# Stepwise mutations in a nanobody against an RNA phosphodiesterase

An aspartate sits among the many arginines of this site on RNA 2',3'-cyclic 3'-phosphodiesterase from Alcaligenes. The binder facing it is a 119-residue nanobody. Every structure and effect described here comes from computational prediction, without experimental confirmation.

Target sequence: MTIPLPILDLKHSGAEHVFRAFIGWWPDAQTRAWLAEQALHAHAIYGGRMMQPDHFHLTLAFLDGSRVSDLQTLATQMAQWTVPQIKLDLTIRDVFEKPRVVWAGPDESQTQALAALQQWHDEIWAKLSALGWTQPPRRFRPHVSLLRHARIAADQSHCHALPTQAFVGAGAGLIVSVPAELRSQYHLAALMKPERTGT

Starting nanobody: DVQLVESGGGLVQAGGSLRLSCAASGFTISSYSMYWGRQAPGKGREWVSGIIVQRKDIAYASSVKGRFTISRDNAKNTLYLQMNNLKPEDTALYYCARDYTEDDWEEYWGQGTQVTVSS

The two are predicted to dock like this:
Amino acid sequence: MTIPLPILDLKHSGAEHVFRAFIGWWPDAQTRAWLAEQALHAHAIYGGRMMQPDHFHLTLAFLDGSRVSDLQTLATQMAQWTVPQIKLDLTIRDVFEKPRVVWAGPDESQTQALAALQQWHDEIWAKLSALGWTQPPRRFRPHVSLLRHARIAADQSHCHALPTQAFVGAGAGLIVSVPAELRSQYHLAALMKPERTGT
Amino acid sequence: DVQLVESGGGLVQAGGSLRLSCAASGFTISSYSMYWGRQAPGKGREWVSGIIVQRKDIAYASSVKGRFTISRDNAKNTLYLQMNNLKPEDTALYYCARDYTEDDWEEYWGQGTQVTVSS
């Protein structure tokens, strides 16, 4: 299993330092290549900035600023968390107008996959809540961002059917966003156990 | 639209106090993590203090801990920074910001209010 992100060892950061973080599920290399093609096609329509292929992910939980000491505790617990089996297909491209994001994701007909993702999201938040994080009052909208800072015309439909692509997961874990001169860089701070395949 | 307007800056002698205010509109301040940052002339931006909603925590940079106090008044939708025992090195443009989410959801921040501490 190839992890496309640099690893951050939290013990080498000051305990009181604050990082933005999220828990993400990232695709394998083939799925990343497909997403990069979709980002290129969408960029021709909407402009903006294409996501780096190594940054493609589905966010399961967004964490605001967190102390390194709290992230260390979360990382230790997360090592025992297991990625569930979820069959998810990427079938549409759509937008979040106000954030100016173009994304790929499942259509609403994938009721079993969406329910499984919602359950995983809820289980993660139950564990985060037991560790002292409070879930934000936002609806979970599973998606993979393709473009940021896109030019999106207001008050019209942007939903577009895509060729079906299985989202083949390559891992899930704690990702820390570290400021850099030009843009933030993602670092992997903890990894969940891979999904169990059954017997 | 999200808007943040800072006030309360000014000229103060070393050892003095100021209270900064940040009036927020377009969102409910209690639902988001909020922070104060500062930028001294010729230097990069420095994170100063924040209210972290998800952890129900308040954090301070080591350079201001014990001297500055962050607070908010949810009824007035306003964030505050009480600055005591001010030092010349606290001289900076102070700005408030709302933290945001992963998809290059930019931080929203105000124009800032100048604090100048004379010795």

Numbering runs sequentially along each chain, without an antibody scheme. The aspartate is target D64, initially hydrogen-bonded to binder S33, V53 and Q54. The nanobody's CDR2 loop also meets target R67 and D70, while CDR3 reaches target R20, F62 and R148. Each step mutates the reference, meaning the best nanobody so far, and is compared with it.

## Step 1: S31D and I52L

S31D with I52L is predicted to boost binding, and both enter the reference. In CDR2, leucine keeps isoleucine's contact with target G65 and also reaches the hydrophobic target V18. Position 31, in CDR1, makes no lasting contact either way. The extra packing may explain the gain, though neither mutation is tested alone.

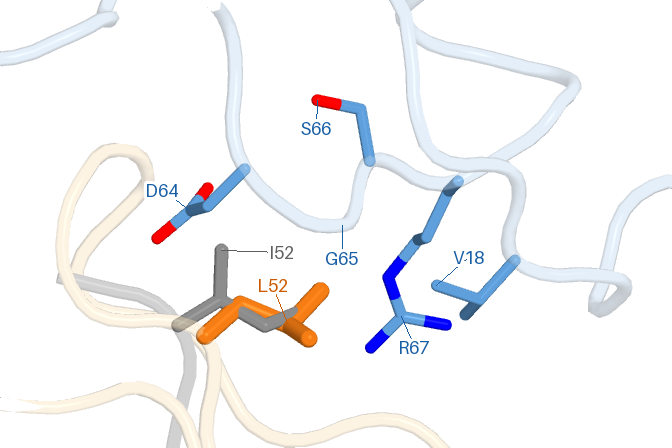
I52L near target V18 and G65, with the old side chain gray, the new one orange and target residues blue. Each close-up shows one of several predicted models, with close polar atoms joined by dashes; the text goes by what most predictions agree on, which may be fewer bonds.

## Step 2: D57N and D103W

With D57N and D103W, predicted binding is reduced. Asparagine 57 still touches target R67 but loses the salt bridge. In CDR3, tryptophan 103 trades salt bridges to target R138 and R141 for packing against target F96 and P99. The new nonpolar contact apparently cannot repay the lost charge pairs.

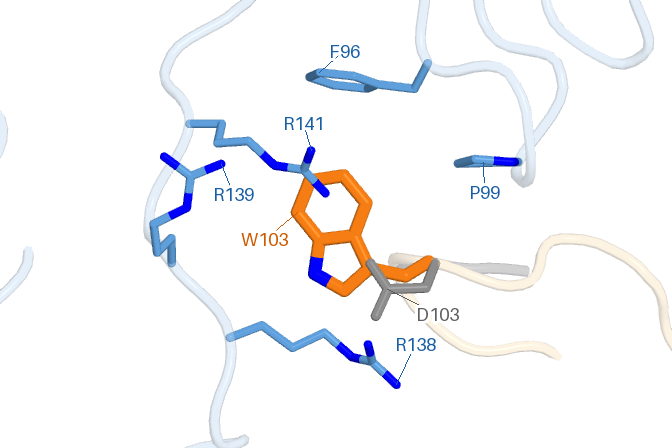
D103W with target F96, P99, R138 and R141.

## Step 3: V53R and D103Y

Pairing V53R with D103Y makes predicted binding far weaker. In the reference, binder V53 hydrogen-bonds through its backbone to target D64, and binder D103 pairs with target R138 and R141. The variant cannot be placed reliably, so its contacts are unknown.

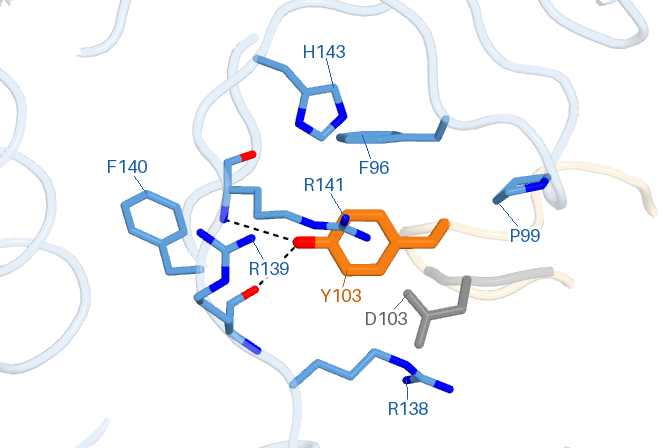
D103Y with target F96, R138 and R141.

## Step 4: I58P and W105E

I58P and W105E are predicted to diminish binding sharply. Glutamate 105 adds a salt bridge to target R148, but position 58 loses its backbone hydrogen bond to target R67, and binder S33 and Q54 lose packing against target D64. Proline restricts the backbone and lacks an amide hydrogen, so it may distort CDR2.

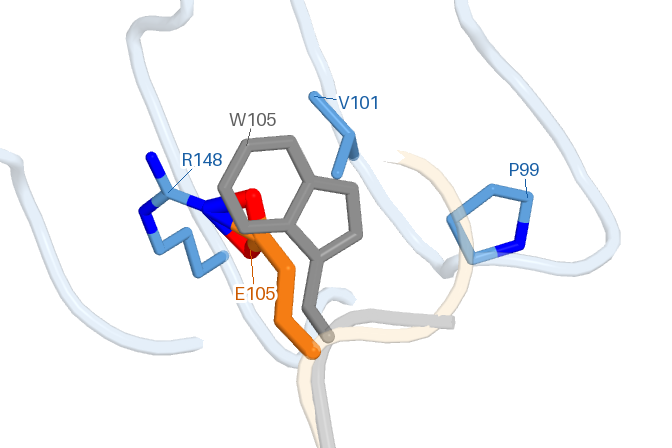
W105E with target P99, V101 and R148.

## Step 5: R55Q and W105V

After R55Q and W105V, predicted binding is greatly reduced. Binder R55 normally forms a salt bridge with target D70 and rests against target G132 and W133, while binder W105 lies against target R148. Losing that charge and bulk could matter, but no dependable pose emerges to show how.

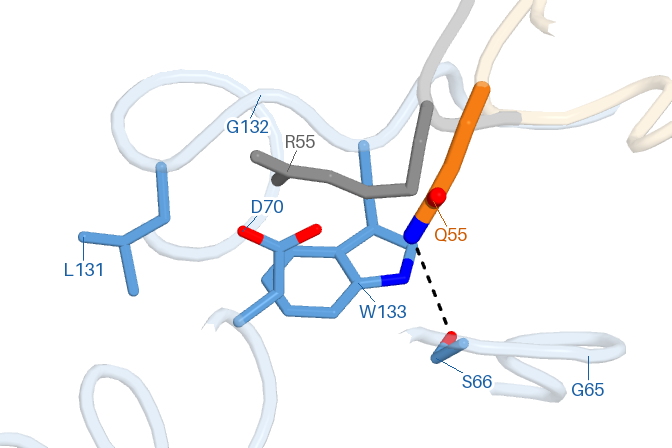
R55Q with target D70, L131, G132 and W133.

## Step 6: L52K and Y100R

L52K plus Y100R gives much weaker predicted binding. The original leucine touches target V18 and G65, and the tyrosine touches target R20 and F62. The new arrangement is uncertain, but positive charges plausibly suit neither packing spot, especially beside an arginine.

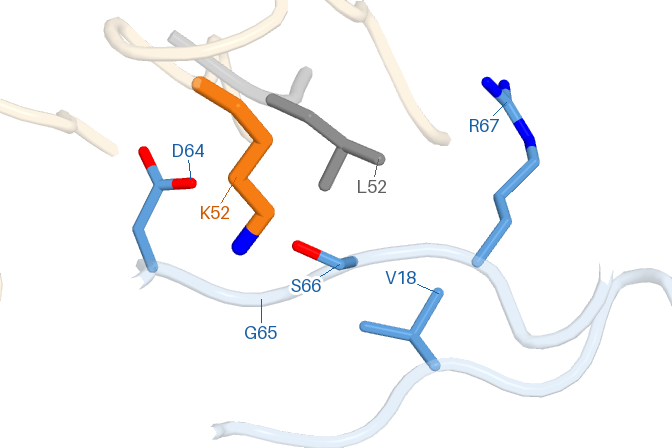
L52K with target V18, G65 and R67.

## Step 7: Q54F and E102M

Together, Q54F and E102M are predicted to diminish binding greatly. Phenylalanine 54 packs against the target but cannot reproduce glutamine's hydrogen bonds to the backbone of target F62 and D64. Methionine 102 stays against target F62 without the salt bridge to target R138. The pose shifts, perhaps because these polar links help align it.

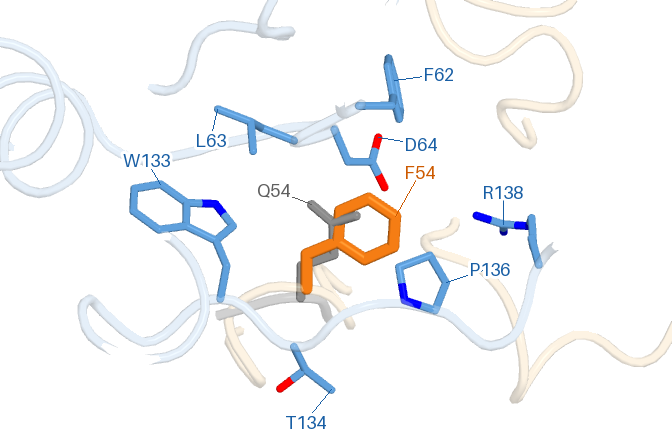
Q54F with target F62, L63, D64 and P136.

## Step 8: W105E and E106Y

W105E with E106Y leaves predicted binding essentially unchanged, and the reference stays. Glutamate 105 still touches target R148, and tyrosine 106 settles against target H149, while binder D103 loses target R138. Because W105E is tolerated here, proline becomes the likelier cause of the loss in step 4.

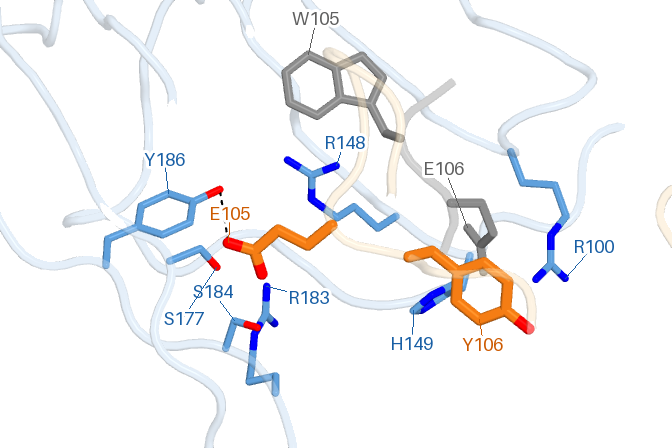
W105E and E106Y near target R100, R148 and H149, with the old binder laid onto the new pose.

## Step 9: I58A and E102D

With I58A and E102D, predicted binding is greatly improved, and both carry forward. Alanine 58 keeps the backbone hydrogen bond to target R67, and aspartate 102 keeps its contacts with target F62 and R138.

The differences appear nearby: binder D103 moves its salt bridge from target R138 to target K98, and binder W105 gains contact with target F62. The smaller side chains may let the loops seat better, but their contributions cannot be separated.

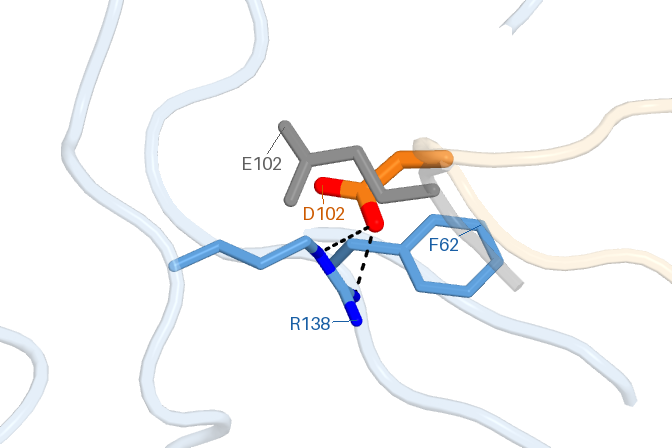
E102D with target F62 and R138.

## Step 10: V53R

V53R alone makes predicted binding weaker. Arginine forms a salt bridge with target D64 but also approaches the positive target R138. Meanwhile, binder S33 and the backbone of binder Q54 lose hydrogen bonds to target D64. The new salt bridge seems to cost more than it supplies.

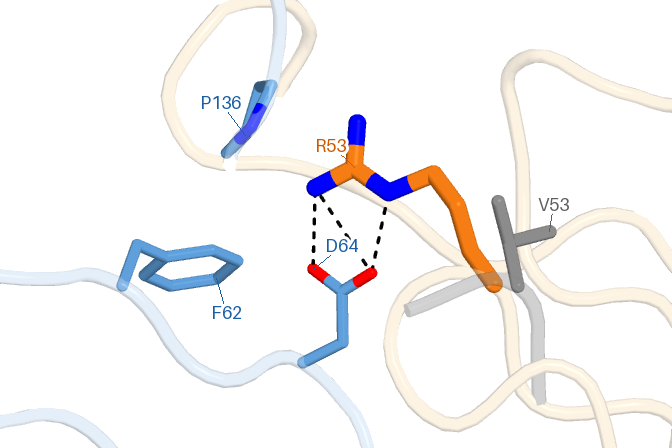
V53R with target F62, D64 and P136.

## Step 11: Q54R

Q54R is predicted to boost binding and joins the reference. Arginine gives up glutamine's hydrogen bonds to target F62 and D64 but forms a salt bridge with that aspartate. It also packs against target W133 and P136 and hydrogen-bonds to the backbone of target T134 and Q135.

This single mutation earns the credit. Compared with position 53, position 54 appears to aim arginine where both its length and its charge are useful.

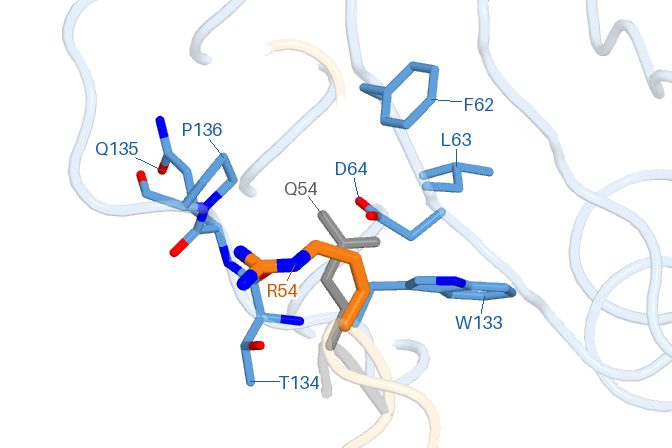
Q54R with target D64, W133, T134, Q135 and P136.

## Step 12: L52R and A59L

Following L52R and A59L, predicted binding is far weaker. In the reference, binder L52 touches target V18, G65 and S66, and binder A59 touches target R67. The variant has no trustworthy pose. As in step 6, a positive charge at 52 is suspect, though crowding at 59 is also possible.

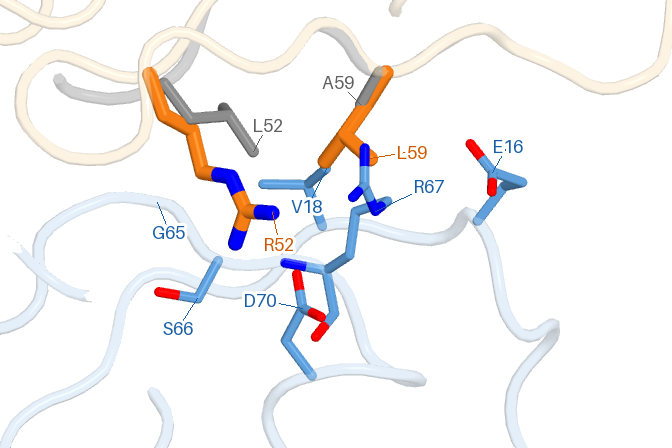
L52R and A59L near target V18, G65, S66 and R67, with the variant laid onto the earlier design's pose.

## Step 13: K56Y and A58D

K56Y and A58D are predicted to diminish binding substantially. Position 56 still touches target T134, and the backbone at 58 still bonds to target R67, so local contacts do not explain the result. Elsewhere, binder R54 loses its salt bridge to target D64, suggesting an indirect disturbance.

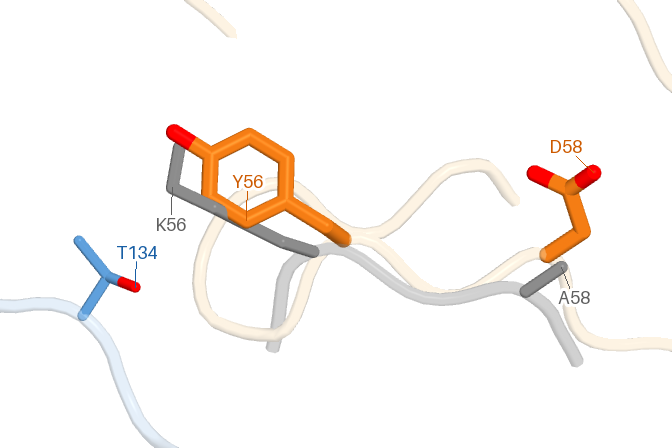
A58D and K56Y, with target T134 drawn.

## Step 14: K56R and T101D

Combining K56R and T101D leaves predicted binding much reduced. Arginine 56 preserves contact with target T134, but aspartate 101 loses threonine's hydrogen bond to target D64. The pose moves, and binder R54 loses its salt bridge. Repulsion between the two aspartates is a plausible cause.

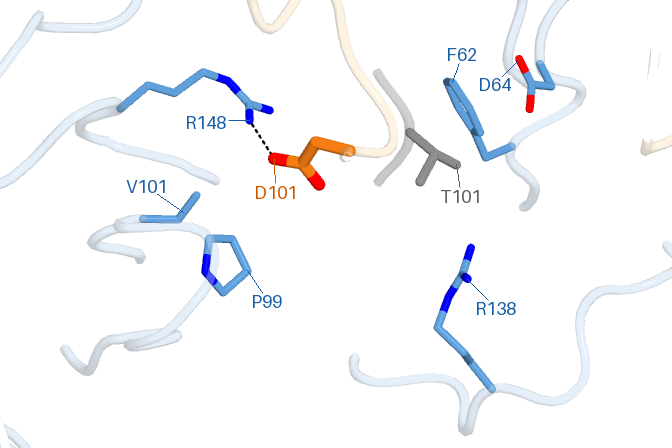
T101D with target F62, D64 and R148.

## Step 15: Y35D and D102Y

Y35D with D102Y yields far weaker predicted binding. Position 35 only grazes target R20 in either form. Tyrosine 102 loses both the packing against target F62 and the salt bridge to target R138. That may explain the drop, although replacing binder Y35 could also unsettle the nanobody itself.

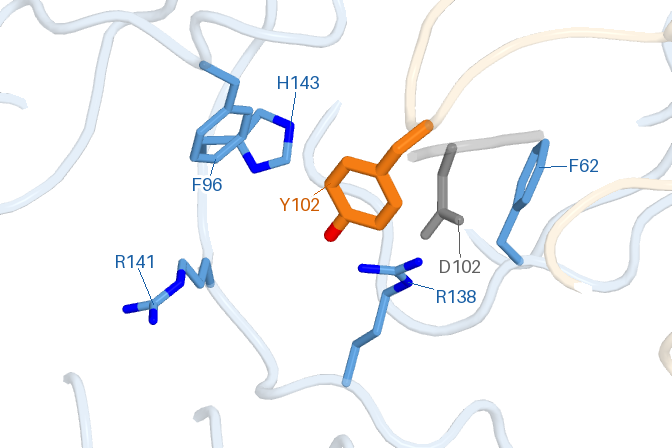
D102Y with target F62, R138 and H143.

## The resulting design

The best design is the reference from step 11, carrying S31D, I52L, Q54R, I58A and E102D. Its predicted binding is far stronger than the starting nanobody's, and its interface is modelled with confidence.

Final nanobody: DVQLVESGGGLVQAGGSLRLSCAASGFTISDYSMYWGRQAPGKGREWVSGILVRRKDAAYASSVKGRFTISRDNAKNTLYLQMNNLKPEDTALYYCARDYTDDDWEEYWGQGTQVTVSS

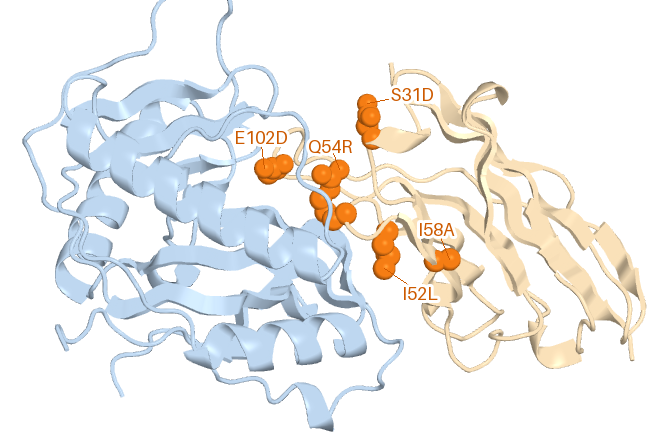
The whole final complex, with the target pale blue, the binder pale orange and side chains that differ from the start as orange spheres.

## What this target wants

In CDR2, the predictions favor leucine at 52 against target V18, arginines at 54 and 55 facing target D64 and D70, and aspartate at 57 facing target R67. Alanine suffices at 58, where the backbone makes the contact.

In CDR3, they favor acidic residues facing the target's basic ones: binder D102 with target R138, binder D103 with target K98, and the unvaried binder D99 and E107 with target R20. Aromatic binder Y100 and W105 cover target F62, while the neutral binder T101 hydrogen-bonds to target D64.

The predictions disfavor arginine at 53. Less certainly, because these mutations come in pairs, they also disfavor positive charge at 52, proline or aspartate at 58, aspartate at 101, and bulky uncharged replacements at 102 or 103. A new salt bridge looks most useful when the surrounding packing and hydrogen bonds support it.